Mutating a minibinder against a C-type lysozyme inhibitor domain

The starting design is a 67-residue helical minibinder that lays its second helix across the strands and adjoining loops of its target, a C-type lysozyme inhibitor domain-containing protein from Pseudomonadota. Every structure and outcome here is computed, with nothing measured in a lab.

Target sequence: MKTIFAATLAILIALPNAGNSAVMKCQMNIMRIENGEMSGTPHRVAEAILTADAHQFYAVVGERIISSPILSENKGNLAAYHSGAAYFMRKDSFGVIYDDFGYVFDECEKVA

Starting binder sequence: DELVKEAKEIIKEKEKQNGLSSPAKKFLIKILYFFIYEIYKKYKDDDSEEKKEMLKFFRSMIKKLKN

Along helix 2, the binder's Phe27, Tyr33, Phe34 and Tyr37 cover largely nonpolar surface, while its Lys30 and Lys41 reach acidic target residues. Mutations are always in the binder, and each mutant is made from and compared with the baseline, the best design so far.

The mutant p.Glu6Arg + p.Lys30Thr changes Glu6, which pairs with target Arg90 from helix 1, and Lys30, which pairs with target Asp99 and hydrogen-bonds to target Tyr81 and the Gly84 backbone. With these mutations, the binder is predicted to grip worse. Its placement becomes uncertain. Arginine may repel target Arg90, and threonine is probably too short to replace lysine, but their effects cannot be separated.

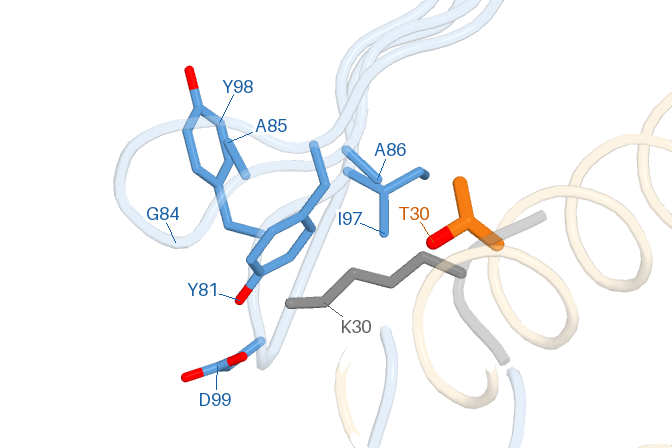
Binder p.Lys30Thr, old side chain gray and new orange, with target Tyr81, Gly84 and Asp99 in blue. In every panel, a dashed line is a polar contact in that particular model; the discussion ignores those that don't recur across predictions.

In p.Lys41Arg + p.Lys66Ser, Lys41 starts with salt bridges to target Asp106 and Glu107, and Lys66, on helix 3, with a hydrogen bond to the backbone of target Gly36. The computed verdict is an equivalent binder, and the baseline stays. Arg41 keeps the Asp106 bridge, while Ser66 makes no lasting contact, suggesting that the lost interactions are dispensable or offset by small gains elsewhere.

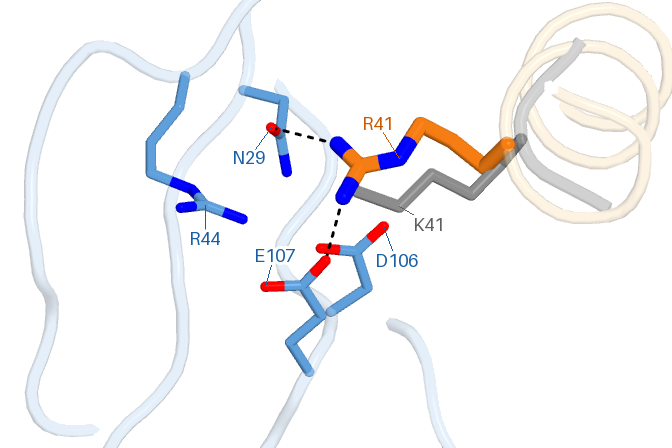
Binder p.Lys41Arg beside target Asp106 and Glu107.

The pair p.Phe27Tyr + p.Tyr33Phe alters Phe27, which rests on target Ala79, Ala80, Tyr81 and Ala86, and Tyr33, which lies against target Met31 and Ile33 and hydrogen-bonds to the Gly36 backbone. Relative to the baseline, the predicted interaction is far weaker. No reliable arrangement emerges. One ring gains a hydroxyl and the other loses one, and this mutant alone cannot say which matters.

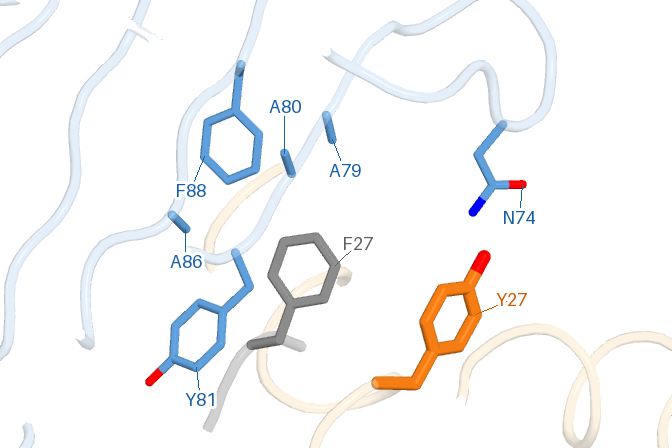
Binder p.Phe27Tyr, overlaid on the earlier pose, near target Ala79, Tyr81 and Ala86.

Also on helix 2, p.Ile36Lys + p.Tyr37Phe replaces Ile36, which touches target Met38, and Tyr37, which hydrogen-bonds to target Asn29 and Asp106. The binder is expected to grip far worse. Its contacts are unresolved, but phenylalanine lacks the hydroxyl for those bonds, and a charge may suit the methionine poorly.

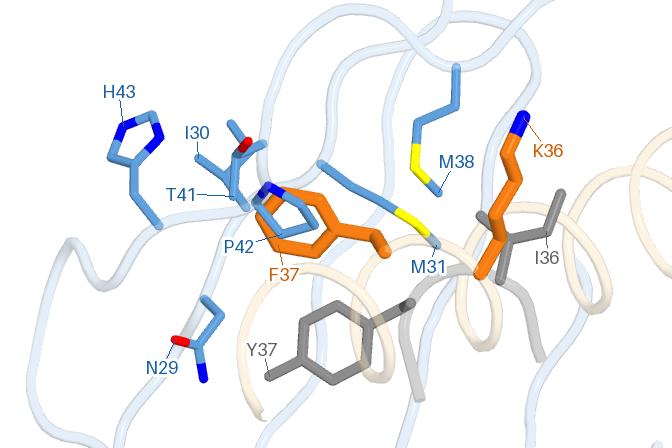
Binder p.Ile36Lys + p.Tyr37Phe, overlaid on the earlier pose, near target Asn29, Met38 and Pro42.

The mutant p.Lys30Val + p.Ile36Tyr changes the lysine paired with target Asp99 and the isoleucine against target Met38. The prediction is an impaired binder, with no dependable placement. Valine cannot supply lysine's polar bonds, though tyrosine's bulk could also be responsible.

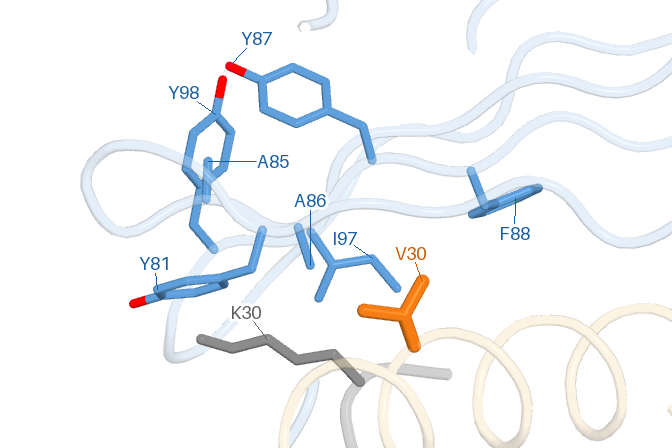
Binder p.Lys30Val beside target Tyr81, Ala86 and Ile97.

On its own, p.Tyr33Phe removes the hydroxyl from the residue bonded to the backbone of target Gly36. The modelled interaction is stronger, and this mutant becomes the baseline. Phe33 settles against target Met31, Ile33, Gly36, Glu37 and Met38, while binder Phe35 gains contact with target Phe88. This methionine-flanked patch seems to prefer a plain ring, which also points to p.Phe27Tyr as the likely liability in the earlier pair.

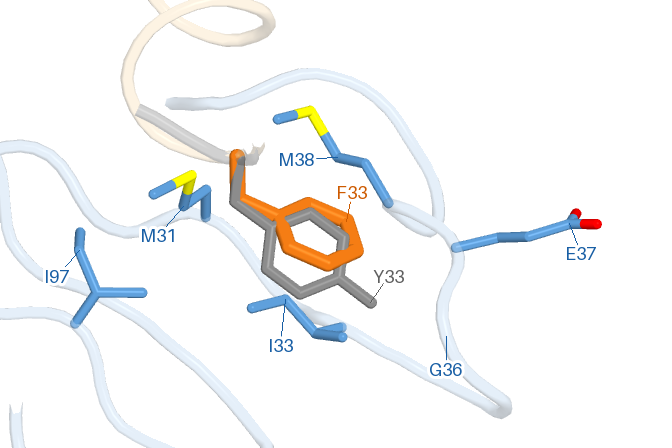
Binder p.Tyr33Phe among target Met31, Ile33, Gly36 and Met38.

In p.Glu13Asn + p.Ile31Tyr, Glu13 on helix 1 starts against target Asn74, and Ile31 on helix 2 against target Phe88. The predicted grip is about the same, so neither mutation is kept. Asn13 only grazes the target. Tyr31 adds contact with target Ala79, but binder Phe34 and Phe35 lose some packing, so gains and losses may cancel.

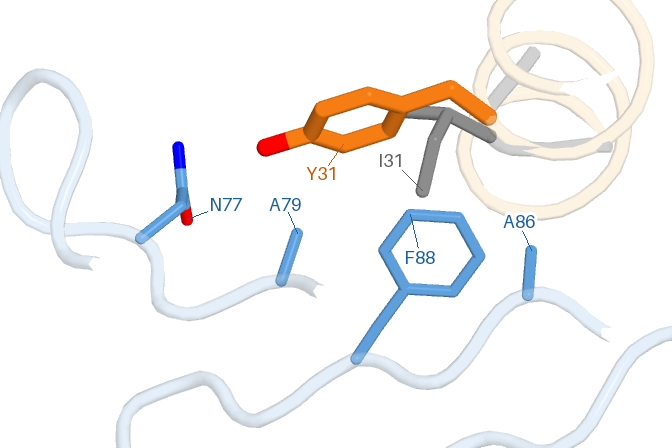
Binder p.Ile31Tyr beside target Ala79 and Phe88.

The mutation p.Glu6Asp shortens the acid paired with target Arg90. The computed verdict is an improved binder, which becomes the baseline. Asp6 keeps the salt bridge, binder Glu2 gains one with target Lys91, and binder Phe35 now touches target Arg90. The shorter side chain may let this end of the binder sit closer.

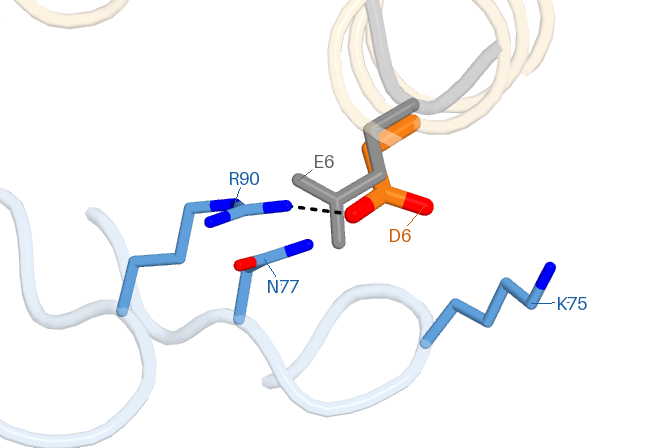
Binder p.Glu6Asp near target Asn77 and Arg90.

One turn along helix 1, p.Ile10Phe enlarges a residue lying on target Asn77 and Phe88. Relative to the baseline, the predicted interaction is far weaker. The binder cannot be placed reliably, so no contacts explain the drop.

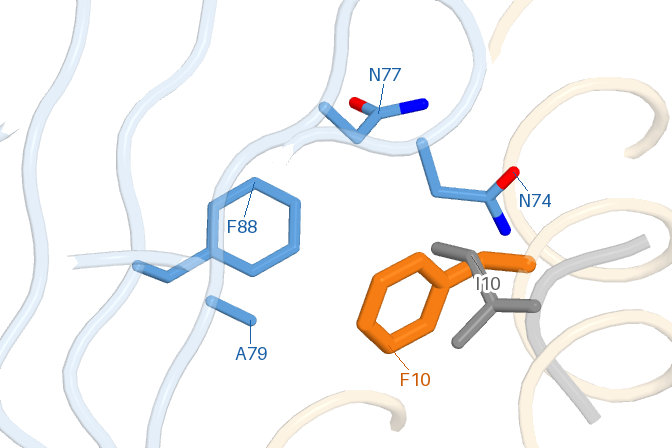
Binder p.Ile10Phe near target Asn77 and Phe88.

The mutation p.Met54Ala trims a helix 3 residue with no consistent target contact. With it, the binder is expected to grip far worse. Its position becomes uncertain, perhaps because methionine helps support the binder's own helices.

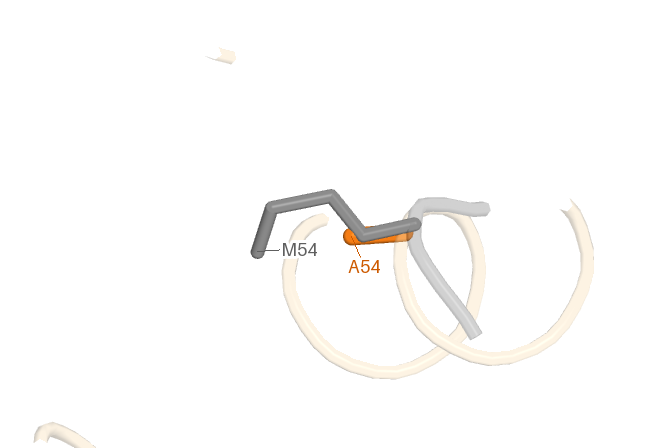
Binder p.Met54Ala, with no target residue close enough to draw.

Taken alone, p.Ile31Tyr puts a large ring where isoleucine meets target Phe88. The prediction is a severely impaired binder, without a settled placement. Crowding is possible, but tyrosine is tolerated alongside p.Glu13Asn on the earlier baseline, so its cost seems to depend on context.

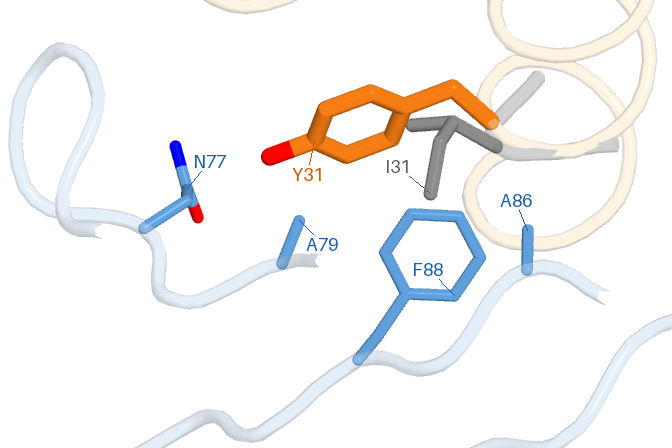
Binder p.Ile31Tyr near target Asn77, Ala79 and Phe88.

The mutation p.Lys30Tyr replaces the lysine that runs past target Tyr81 and Ile97 to Asp99. The modelled interaction is far weaker, with no trustworthy contacts to inspect. Threonine, valine and tyrosine mutants all fare worse here, suggesting that the site needs lysine's reach and positive charge.

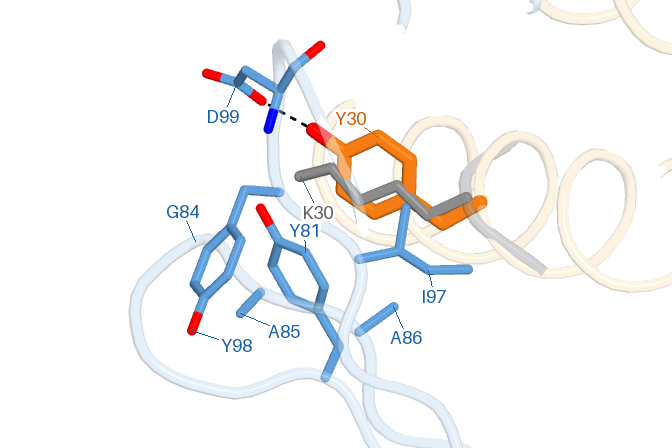
Binder p.Lys30Tyr beside target Tyr81, Ile97 and Asp99.

The pair p.Ile10Phe + p.Pro23Glu changes Ile10, against target Asn77 and Phe88, and Pro23, which brushes target Tyr81 from early in helix 2. The binder is predicted to grip far better, and both mutations join the baseline. Phe10 spreads over target Asn74, Ala79 and Phe88, while Glu23 still only skims Tyr81. Since p.Ile10Phe alone fares badly, p.Pro23Glu makes the difference in this pairing, although its contacts do not explain why. Replacing proline may let the helix adjust to accommodate the ring.

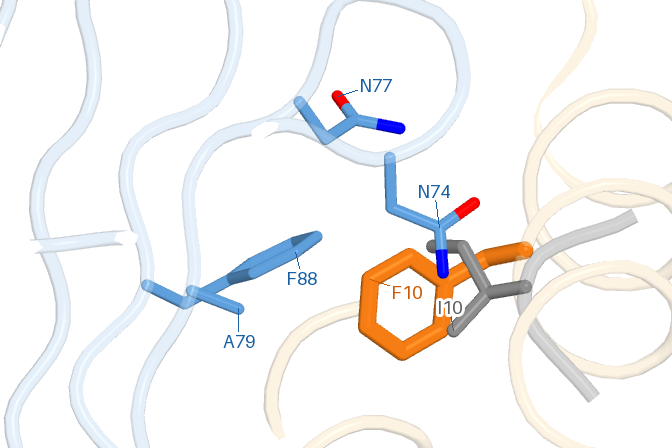
Binder p.Ile10Phe beside target Asn74, Ala79 and Phe88.

By itself, p.Glu13Asn shortens and neutralizes a residue now lying against target Asn74 and Lys75. The computed verdict is an impaired binder. Asn13 gains a hydrogen bond to Asn74 but loses touch with Lys75, so on this baseline a longer, acidic side chain near that lysine may be worth more.

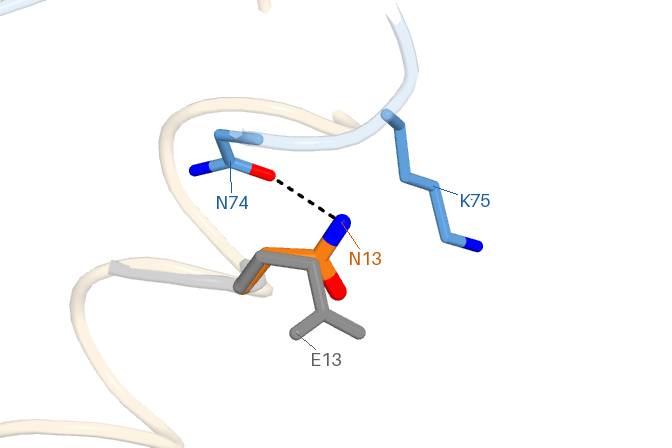
Binder p.Glu13Asn beside target Asn74 and Lys75.

The mutation p.Ile31Leu moves the branch point of the side chain touching target Phe88. Relative to the baseline, the predicted interaction is weaker. Leu31 adds target Ala79, and new polar bonds appear elsewhere, but binder Glu13 leaves target Lys75 and binder Phe34 leaves target Ile97. The new shape may shift how the helices sit.

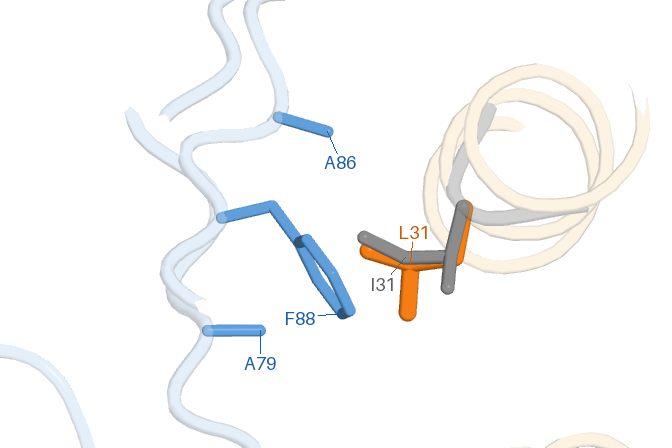
Binder p.Ile31Leu near target Ala79, Ala86 and Phe88.

The mutation p.Phe33Tyr returns the hydroxyl to the ring lying against target Met31, Ile33 and Met38. With it, the binder is expected to grip worse. Tyr33 hydrogen-bonds to the backbones of target Gly36 and Glu37 but gives up Met38, again suggesting that nonpolar packing matters more here.

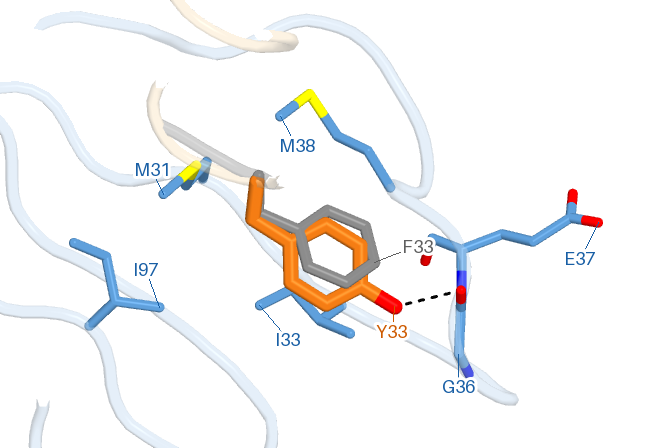
Binder p.Phe33Tyr among target Gly36, Glu37 and Met38.

In p.Glu13Asn + p.Phe35Met, Glu13 starts against target Asn74 and Lys75, and Phe35 on helix 2 against target Phe88 and Arg90. The prediction is a severely impaired binder of uncertain placement. The drop exceeds that of p.Glu13Asn alone, suggesting that flexible methionine substitutes poorly for the flat ring.

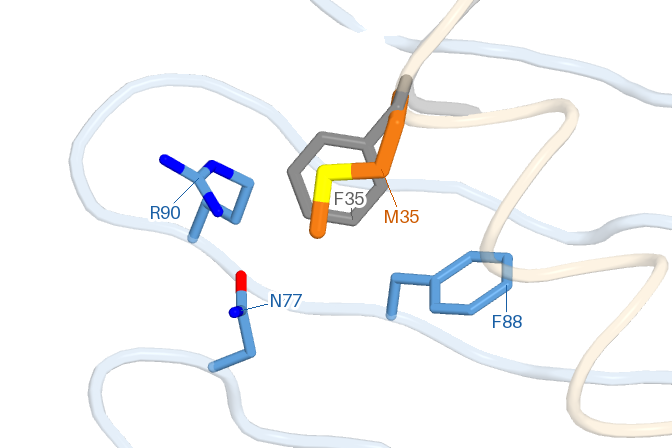
Binder p.Phe35Met beside target Phe88 and Arg90.

The mutation p.Phe27Val shrinks the residue covering target Ala79, Ala80, Tyr81 and Ala86. The modelled interaction is far weaker, and no clear arrangement emerges. Valine probably cannot span this alanine-rich patch, while the earlier tyrosine may be too long or polar for it.

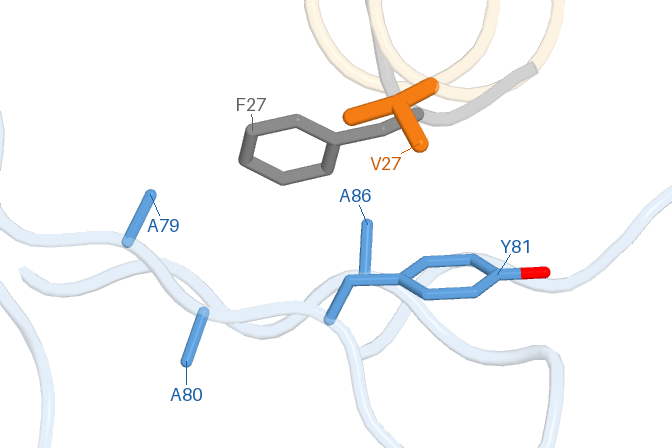
Binder p.Phe27Val near target Ala79, Ala80, Tyr81 and Ala86.

The pair p.Ile31Tyr + p.Lys42Asn changes Ile31, against target Phe88, and Lys42, a helix 2 residue without lasting target contact. The binder is predicted to grip far worse. Tyr31 hydrogen-bonds to target Asn77 and Asn42 stays unengaged, but binder Phe10, Phe33 and Phe34 lose contact with target Phe88, Met31 and Gly95, respectively. Tyrosine may displace these rings, though p.Lys42Asn could contribute.

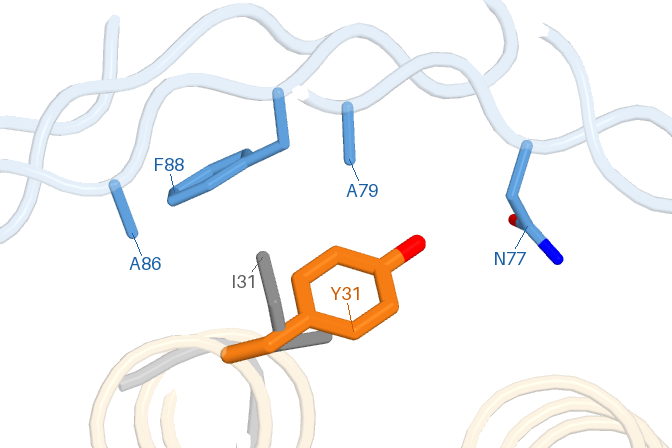
Binder p.Ile31Tyr beside target Asn77 and Phe88.

The best design overall carries p.Glu6Asp + p.Ile10Phe + p.Pro23Glu + p.Tyr33Phe. It has a confidently modelled interface and is predicted to bind far better than the start.

Final binder sequence: DELVKDAKEFIKEKEKQNGLSSEAKKFLIKILFFFIYEIYKKYKDDDSEEKKEMLKFFRSMIKKLKN

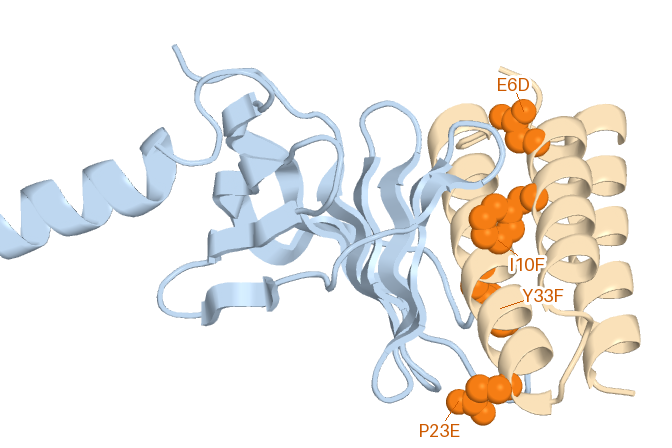
The final complex, target pale blue and binder pale orange, with side chains that differ from the start as orange spheres.

Against this target, the predictions favor a binder whose helix 2 combines nonpolar packing with well-placed polar groups. They favor phenylalanine at 27 over the target's alanine patch, at 33 against target Met31 and Met38, and at 35 against target Phe88 and Arg90, with isoleucine at 31 and a lysine at 30 that reaches target Asp99. Binder Phe34 packs broadly but is untested, and binder Ile36 and Tyr37 look worth keeping, though the evidence comes from paired mutations. Position 41 appears to accept lysine or arginine opposite target Asp106.

On helix 1, the predictions favor a short acid at 6, glutamate at 13, and phenylalanine at 10 when glutamate accompanies it at 23. They disfavor removing the charge at 30, shrinking the ring at 27, reshaping 31, trading packing for hydrogen bonds at 33, and trimming binder Met54, even though it makes no regular contact with the target.